# Residue by residue: an antibody Fv against ribosomal protein uL23

The target is uL23, a protein of the large ribosomal subunit, from Candidatus Roizmanbacteria: MKINEVVLSPVLTEKATLLAKNKVYMFYVNPRSDKNKIKQVLEKIYAVKISSVRTMNRIGKVKRVGRSMKMKQLPNQKIAYVKVSTGKIDLFPQA

The binder is an antibody Fv, shown as its starting VH and VL: VH: EVQLVESGGGLVKPGGSLKLSCAASGFDFSMYVMSWVRQTPEKRLEWVAMIAVGSSQKYYPDSVKGRFTISRDNAKNTLYLQMSSLRSEDTAMYYCARDDVLVGFDYWGQGTLVTVSS VL: DIQMTQSPASQSASLGESVTITCLASQTISDDLAWYQQKPGKSPQLLIYAADKLDDGVPSRFSGSGSGTKFSFKISSLQAEDFVSYYCQQYDVRSSTFGGGTKLEIK

The predicted pose of the binder on its target:
């Protein structure tokens, strides 16, 4: 419904930075969001045109939390890969 | 709690300049489109500037294009409106608004009054 | 630009009655249409978005409807605090525009 229920944050890894050179941008998105809504939100907030959206689900890994604590599955993540056809997304909008 | 607080309004003569500020808190400012909306003495609401996420793209209606410049400083969580060549018809209460592009302007500041008169 | 023609400009009504306010767009738009309430001396507050969706915390006596060029906003069972001003806004295109407003007055 609101933008923070569709797009959560940009992915700012080294991989994401390399992809951005070819106008492919990575975003964490709400697992229940669909490609059309993701495209709509990103086009509106960045004022760009997006030619394609691909999503992948990254299943949360089971990790040891704390010292000898119980194993816990981390939350699943959904990542969108978006190809921008017009405009450019500035992943680092710092002054 | 989302808060937007405008400042910088005042009385100016026609042809003058004024810079408005809007201090934002309670949300991730850098991830939101921000707008300025004014309300005239006749109570009409007019959008006057919008700045996209990423700060590079700015939009204005023809009535203020070339005279107003919107900008933002994400490190300071501050939105700005630089107004120049002011006219009497620019007299209005100026509101800072958060633009959730799926729902419109979901949070507004209290406004800052700009009066342009001889 | 898309012009929004809001009617009526003013409306008198009694407590407990229902009123309907209309906005006409100069061209077909999506359902990206919002309604705002503005109390005297205060900034506008969002009530309805996407033509018919209530924002969080908005009483159910408020409702919206419409599509294309004609949009309606209804208040059922008017309360004393409802006798204030209301505005529509299209946010379908970047050059957003507002209706001229409706002042609701107690009869």
């Amino acid at each position: 419904m609101k933008i923070n229920e569709v797009v959560l944050s940009p992915v700012l890894t080294e991989k994401a930075t390399l992809l951005a050179k070819n106008k492919v941008y990575m975003f964490y998105v709400n697992p229940r969001s669909d490609k059309n809504k993701i495209k709509q939100v990103l086009e509106k907030i960045y004022a760009v045109k997006i030619s394609s959206v691909r999503t992948m689900n990254r299943i949360g890994k089971v990790k040891r939390v704390g010292r000898s604590m119980k194993m816990k599955q981390l939350p699943n993540q959904k990542i969108a890969y978006v190809k921008v056809s017009t405009g450019k997304i500035d992943l680092f909008p710092q002054a | 709690e989302v808060q937007l607080v405008e400042s910088g309004g005042g009385l100016v003569k026609p042809g003058g300049s004024l810079k408005l500020s809007c201090a934002a808190s309670g949300f991730d400012f850098s991830m939101y489109v921000m707008s300025w909306v004014r309300q005239t003495p006749e109570k009409r609401l007019e959008w006057v500037a919008m700045i996209a996420v990423g700060s590079s793209q700015k939009y204005y209606p023809d009535s203020v294009k070339g005279r107003f410049t919107i900008s933002r400083d994400n490190a300071k969580n501050t939105l700005y409106l630089q107004m120049s060549s002011l006219r009497s018809e620019d007299t209005a209460m100026y509101y800072c608004a958060r633009d959730d592009v799926l729902v419109g302007f979901d949070y507004w500041g209290q406004g800052t009054l700009v009066t342009v008169s001889s | 630009d898309i012009q929004m023609t809001q009617s009526p400009a003013s409306q008198s009504a009694s407590l407990g009655e229902s009123v309907t306010i209309t906005c006409l767009a100069s061209q077909t738009i999506s359902d990206d249409l919002a309604w705002y309430q503005q109390k005297p001396g205060k900034s506008p507050q969002l009530l309805i978005y996407a033509a018919d969706k209530l924002d969080d915390g908005v009483p159910s006596r408020f409702s919206g409807s419409g599509s294309g060029t004609k949009f309606s906003f209804k208040i059922s069972s008017l309360q004393a605090e409802d006798f204030v001003s209301y505005y529509c806004q299209q946010y379908d295109v970047r050059s957003s525009t507002f209706g001229g407003g409706t002042k609701l007055e107690i009869k």

Residues are numbered sequentially along each chain. All structures here are computed models, and whether a replacement helps or harms binding was likewise judged by calculation, not measured.

The modelled site joins the target's N-terminal residues M1, K2 and I3 to a helix carrying V41, K44, I45 and Y46, with A47 just beyond it and P10 nearby. It is greasy but dotted with lysines. At the start, VH M31, Y32 and V33 (CDR-H1) rest on P10, I3 and I45. In CDR-H2, VH V53 pairs backbone to backbone with I45, while Q57 and Y59 cover A47. In CDR-H3, the side chain of D100 hydrogen-bonds to the backbone of I3, V101 meets K44 and I45, L102 sits among M1, K2, I3, K37 and V41, V103 touches K2, and D106 forms a salt bridge with K2. From VL, D32 pairs with K44 and D55 with K2.

**Round** numbers below follow the order of testing, and each variant is compared with the parent sequence, meaning the best design so far.

Round 1. The replacements are VH Y32->E, V33->K, G54->Q and D100->I. Together they are predicted to weaken binding greatly, and the parent sequence stands. Before the change, Y32 covers I3, V33 covers I45, G54 only grazes D90 and P93, and D100 holds I3. The variant has no reliably modelled placement, so its new contacts cannot be read. One plausible factor is the charge that E32 and K33 bring to positions that had faced greasy residues.

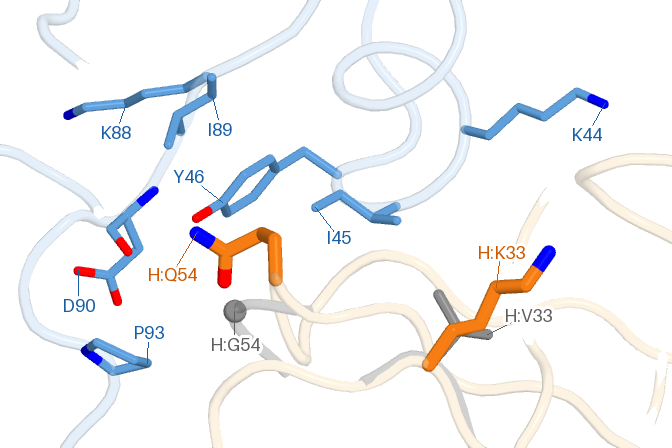
VH V33->K and G54->Q laid onto the earlier design's pose, near I45, Y46, D90 and P93, with the old side chain gray, the new one orange and the target blue. Each close-up shows one of several predicted models, with close polar atoms joined by dashes; the text goes by what most predictions agree on, which may be fewer bonds.

Round 2. VH V33->P and V101->L are tried as a pair. Binding is predicted to weaken greatly, so neither is kept. In the parent sequence V33 lies against I45 and V101 against K44 and I45. Again the model cannot place the variant with confidence. Proline restricts the backbone, which may disturb CDR-H1, but the pair is not separated.

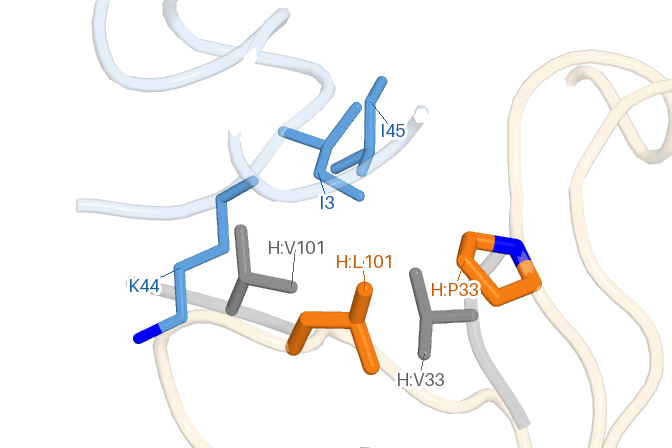
VH V33->P and V101->L, with target residues I3, K44 and I45.

Round 3. VH V53->A comes with VL S30->G. The pair is predicted to strengthen binding, and both replacements are carried forward. A53 keeps the backbone pairing with I45 and still touches I45 and Y46, while VL residue 30 has no lasting contact before or after. The model even loses the salt bridge from VL D32 to K44, so the contacts do not explain the gain. A smaller side chain at 53 may simply fit better.

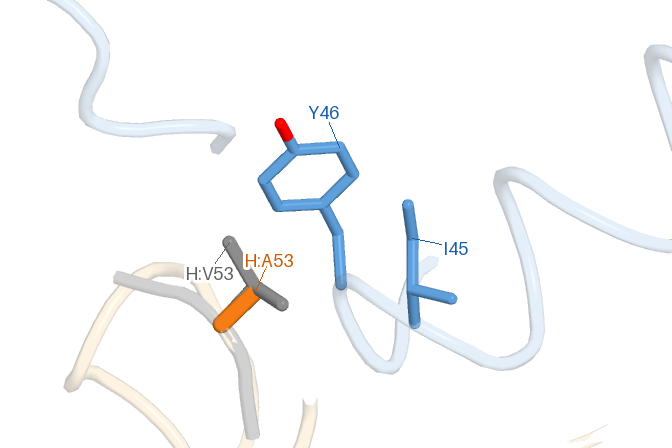
VH V53->A beside target residues I45 and Y46.

Round 4. The next replacements are VH Q57->K and V103->A. They too are predicted to strengthen binding, and both join the parent sequence. K57 still lies on A47, and the smaller A103 still touches K2. Around them, the model now shows VH D106 in a salt bridge with K2, VL Y49 against K2 and VL V93 against K44. The recovered charge pair may contribute, though which replacement matters more is unknown.

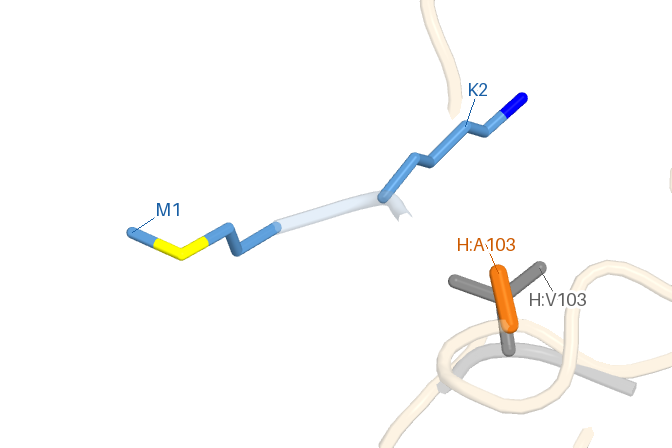
VH V103->A beside target residues M1 and K2.

Round 5. Four replacements arrive together: VH D28->T, A52->K and S55->G, with VL D32->E. Binding is predicted to strengthen, and all four are carried forward. A52 had touched only Y46; the side chain of K52 hydrogen-bonds to the backbone of K44 and reaches I45, Y46 and A47. VL E32 forms a salt bridge with K44, which D32 was no longer making. T28 grazes L8, S9 and P10, where D28 had grazed P10 alone, and residue 55 has no lasting contact either way. Nearby, the backbone of VH S30 gains a hydrogen bond to Y46, and M31 adds S9 and F27. The longer side chains at VH 52 and VL 32 probably help by reaching more of the target, but the four are not tested apart.

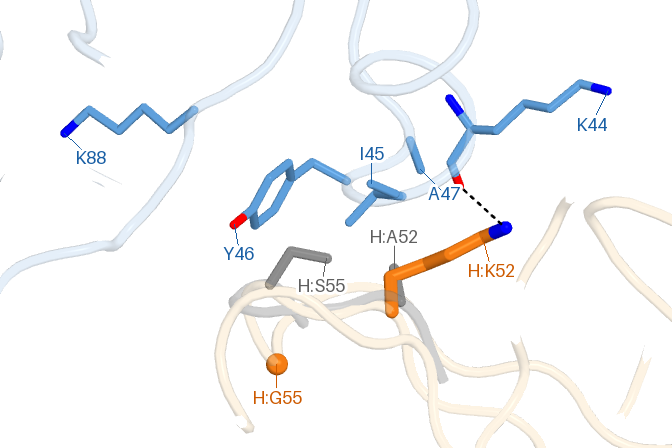
VH A52->K and S55->G, with target residues K44, I45, Y46, A47 and K88.

Round 6. VH A53->V is combined with VL D55->E. The pair is predicted to weaken binding greatly, and the parent sequence is unchanged. Both direct contacts survive: V53 still pairs with I45 and touches Y46, and E55 keeps the salt bridge with K2. The losses lie nearby, where S30 gives up its hydrogen bond to Y46 and M31 leaves V7 and F27. VH V101 gains I45, but VH R98 now sits close to K2, and repulsion between these like charges may add to the cost.

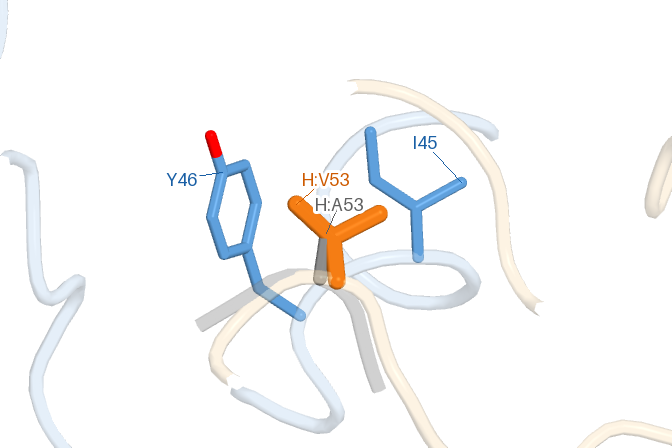
VH A53->V beside target residues I45 and Y46.

Round 7. Here VH Y32->E, K57->R and L102->I are joined by VL D55->S. The set is predicted to weaken binding greatly and is dropped. In the parent sequence Y32 covers I3, K57 covers A47, L102 lies on M1, K2 and I3, and VL D55 pairs with K2. The variant's placement is too uncertain to show what replaces these contacts. Serine carries no charge to pair with K2, which is one likely loss among several.

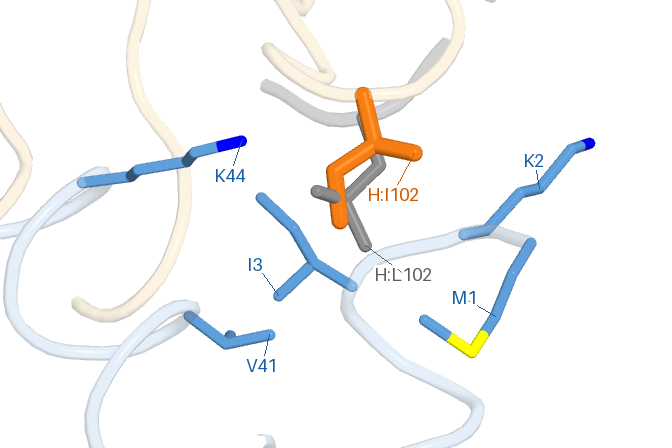
VH L102->I, with target residues M1, K2, I3, V41 and K44.

Round 8. VH Y32->L and L102->W change two greasy contacts at once. Binding is predicted to weaken greatly, and both are set aside. L32 only skims I3, which Y32 had covered well. W102 leaves K2 and I3 for V6, V41 and K44, keeping M1. VH A75 gains P93, while VL Y49 loses its packing against M1. Tryptophan is much larger than leucine and may not fit the same space.

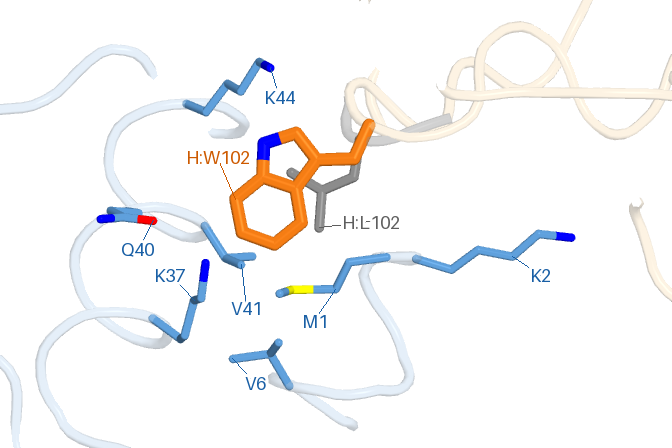
VH L102->W, with target residues M1, K2, V6, K37, Q40, V41 and K44.

Round 9. The set is VH Y32->F, A53->L and L102->A, plus VL D55->L. It is predicted to weaken binding greatly, so the parent sequence remains. At stake are the contacts of Y32 with I3, A53 with I45 and Y46, L102 with M1, K2 and I3, and D55 with K2. No dependable pose is available for the variant. Leucine cannot replace the charge of D55, though the other three changes may matter as much.

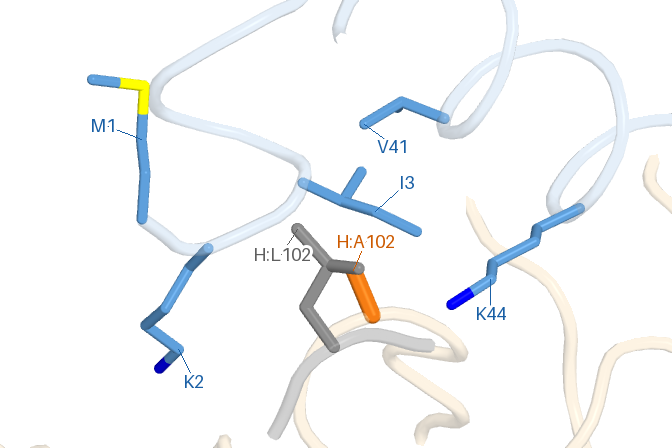
VH L102->A, with target residues M1, K2, I3, V41 and K44.

Round 10. VH D100->M and L102->K both alter CDR-H3. Together they are predicted to weaken binding greatly, and neither is retained. M100 gives up K2 and the hydrogen bond to I3, and rests on N4 instead. K102 leaves M1, K2 and I3 and ends up beside K44, where two positive charges should repel. T28 gains P10 and A75 gains P93, but M31 loses F27, K52 loses Y46 and A53 loses its packing on I45.

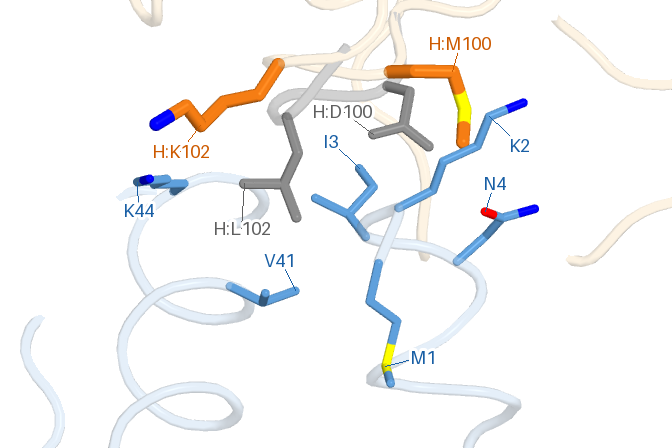
VH D100->M and L102->K, with target residues M1, K2, I3, N4, V41 and K44.

Round 11. VH V33->F is paired with D100->Y. The prediction is much weaker binding, and the parent sequence holds. V33 had rested on I45, and D100 had touched K2 and bonded to I3. The model does not settle on a trustworthy arrangement for the variant. Both new side chains are far bulkier than the old ones, which may be hard to accommodate.

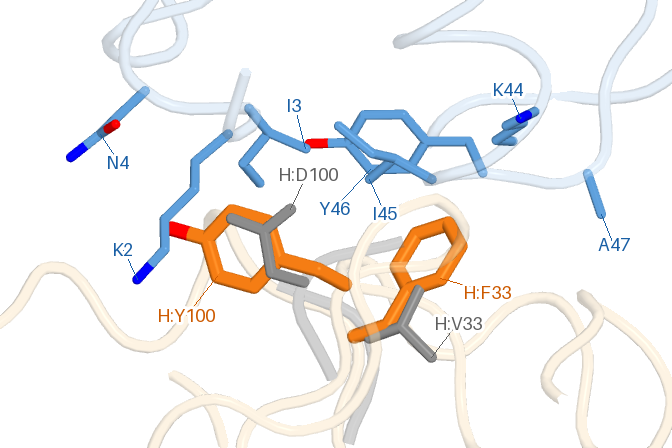
VH V33->F and D100->Y laid onto the earlier design's pose, near K2, I3, N4, K44, I45, Y46 and A47.

Round 12. VH D100->P is tested with VL V93->G. The two are predicted to weaken binding greatly and are not kept. P100 merely brushes K2 and I3, and its side chain cannot form the hydrogen bond that D100 made. G93 loses V93's contact with K44. The effect spreads through CDR-H3: L102 leaves K2 and I3, and D106 loses its salt bridge with K2, against a single gain of V101 on I45.

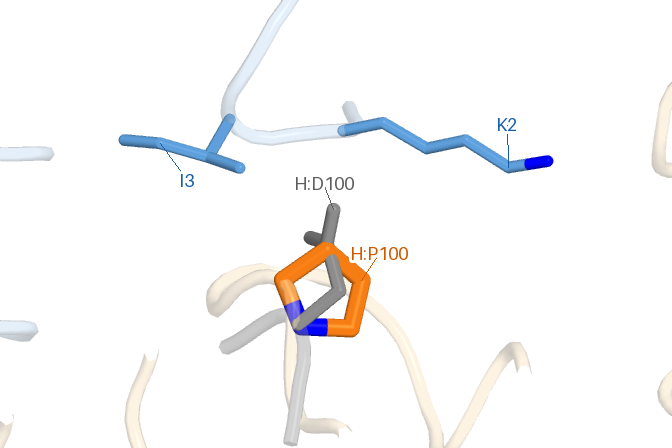
VH D100->P beside target residues K2 and I3.

Round 13. The replacements are VH G54->L, K57->R and L102->R, with VL Y49->R. As a set they are predicted to weaken binding greatly, and all are discarded. L54 gains contact with Y46, I89 and D90, R57 stays on A47, and S56 gains a hydrogen bond to the backbone of Y46. Against this, R102 trades M1, K2 and I3 for V41 and sits near K44, while VL R49 loses M1 and sits near K2. K52 also leaves Y46, A103 leaves K2, and the D106 salt bridge disappears. Like charges facing each other are the likeliest problem.

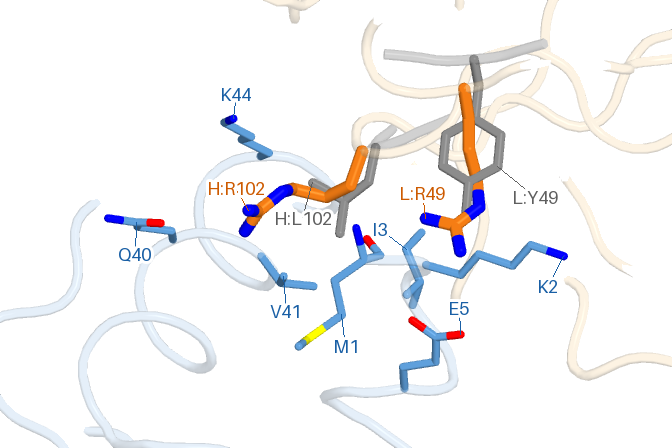
VH L102->R and VL Y49->R, with target residues M1, K2, I3, E5, Q40, V41 and K44.

Round 14. VH K52->A, A53->V and K57->Q are combined with VL D55->E. Binding is predicted to weaken greatly, and the parent sequence stays. A52 loses the hydrogen bond to K44 and only grazes I45, Y46 and A47, as expected of so short a side chain. V53, Q57 and E55 all keep their direct contacts. The surrounding changes match those of round 6: S30 loses Y46, M31 loses V7 and F27, V101 gains I45, and R98 nears K2. Since A53->V and D55->E already did badly together there, the cost of K52->A cannot be isolated.

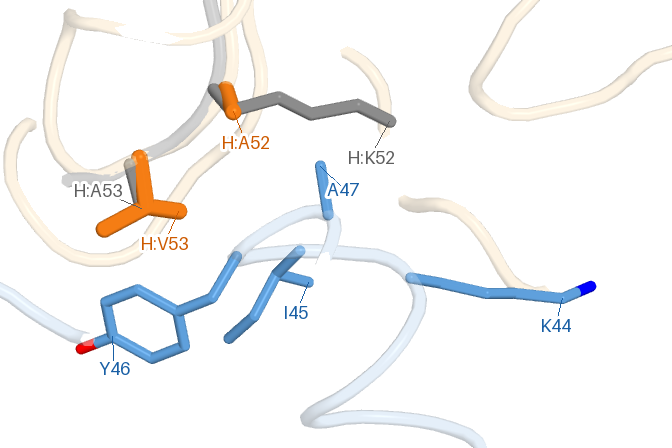
VH K52->A and A53->V, with target residues K44, I45, Y46 and A47.

Round 15. This set is VH Y59->F, L102->S and A103->Y, plus VL Y49->I. It is predicted to weaken binding greatly and goes no further. S102 just grazes M1, where L102 had covered M1, K2 and I3. Y103 and VL I49 have no lasting contact, so K2 loses A103 and M1 loses the hydrogen bond from Y49's side chain. Y59 had only skimmed A47, and F59 misses it. K52 leaves Y46 and D106 loses K2. Serine, small and polar, is a poor substitute for leucine's greasy surface.

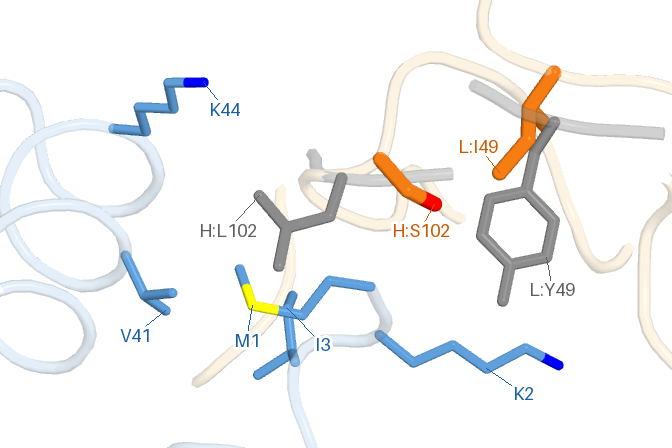
VH L102->S and VL Y49->I, with target residues M1, K2, I3, V41 and K44.

Round 16. VH D100->T and D106->W are tried with VL Y49->L and V93->Y. The prediction is again much weaker binding, and none is carried forward. The parent sequence uses D100 on K2 and I3, D106 on K2, Y49 on M1 and K2, and V93 on K44. The variant's pose is too doubtful to trace the new contacts. Removing two negative charges near K2 is a reasonable suspect.

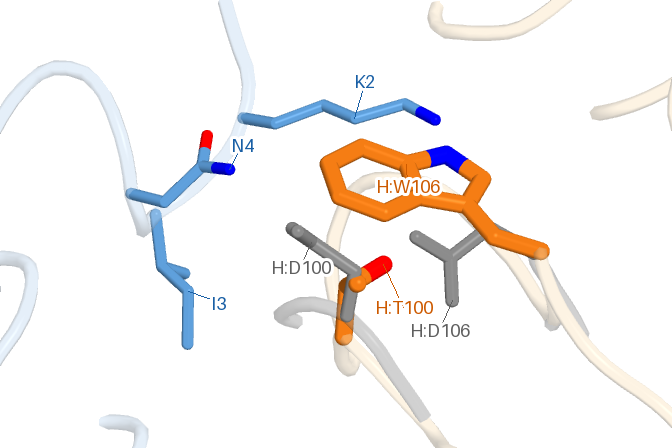
VH D100->T and D106->W laid onto the earlier design's pose, near K2, I3 and N4.

Round 17. VH D100->Y returns, now with D106->T. The pair is predicted to weaken binding greatly, leaving the parent sequence in place. Y100 does find partners: it touches N4 and I45, and its side chain hydrogen-bonds to the backbone of V7. M31 gains L8 and V101 gains I45. Yet T106 makes no lasting contact, Y32 leaves I3, A53 loses its packing on I45, and L102 leaves M1. With both aspartates gone, K2 loses negative partners, which may outweigh the new contacts.

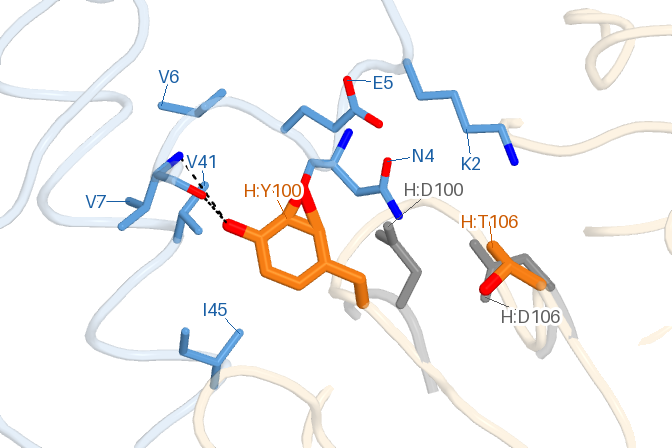
VH D100->Y and D106->T, with target residues K2, N4, E5, V6, V7, V41 and I45.

Round 18. VH K57->F is tested with D100->V. Together they are predicted to weaken binding greatly, and neither is adopted. F57 still covers A47, but V100 touches only K2, because its side chain cannot hydrogen-bond to I3. L102 gives up K2 for K44, A53 loses its packing on I45, and D106 loses its salt bridge.

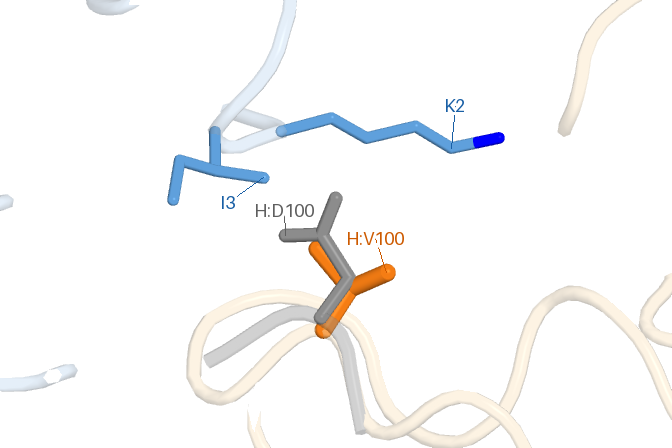
VH D100->V beside target residues K2 and I3.

The best design is therefore the parent sequence left by round 5. It carries VH D28->T, A52->K, V53->A, S55->G, Q57->K and V103->A, with VL S30->G and D32->E, and is predicted to bind far more strongly than the start: VH: EVQLVESGGGLVKPGGSLKLSCAASGFTFSMYVMSWVRQTPEKRLEWVAMIKAGGSKKYYPDSVKGRFTISRDNAKNTLYLQMSSLRSEDTAMYYCARDDVLAGFDYWGQGTLVTVSS VL: DIQMTQSPASQSASLGESVTITCLASQTIGDELAWYQQKPGKSPQLLIYAADKLDDGVPSRFSGSGSGTKFSFKISSLQAEDFVSYYCQQYDVRSSTFGGGTKLEIK

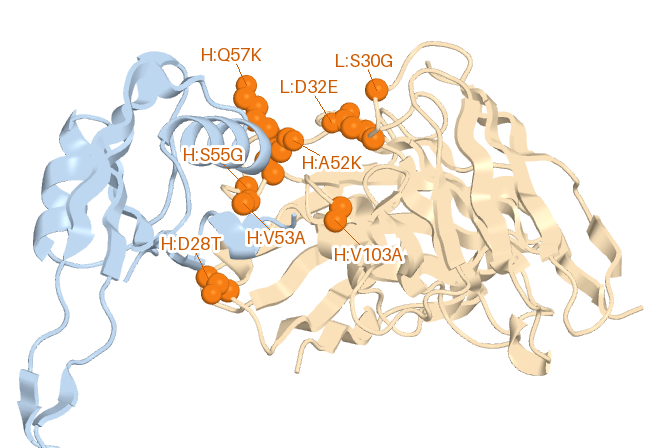
The whole final complex, with the target pale blue, the binder pale orange and the side chains that differ from the start shown as orange spheres.

What does this target want from a binder? The predictions favor negative charge facing its lysines. VH D106 and VL D55 serve K2, and VL E32 serves K44. Every set that removed D106 or D55's charge did badly, though always in company. Positive charge at VH 102 or VL 49 is best avoided, since it lands beside K44 or K2.

VH D100 seems to need a side chain that is compact and able to hydrogen-bond to the backbone of I3. I, M, Y, P, T and V all appeared there in much weaker sets. VH L102 seems to need a medium-sized greasy side chain for M1, K2 and I3; sets with I, W, A, K, R or S all fared far worse, so even a close relative is not a safe swap.

In CDR-H1, the predictions favor keeping Y32 on I3 and V33 on I45, as no set that changed either one did well. In CDR-H2, they favor a small residue at 53, where A came with a gain and V or L with losses, and a long, hydrogen-bonding K at 52. Position 57 is less clear: K, Q, R and F all reach A47. VL Y49 and V93 also look worth keeping, for M1 and K2 and for K44 respectively. Almost all these replacements were tested in groups, so each lesson is a well-supported suspicion about a position, not a measured effect.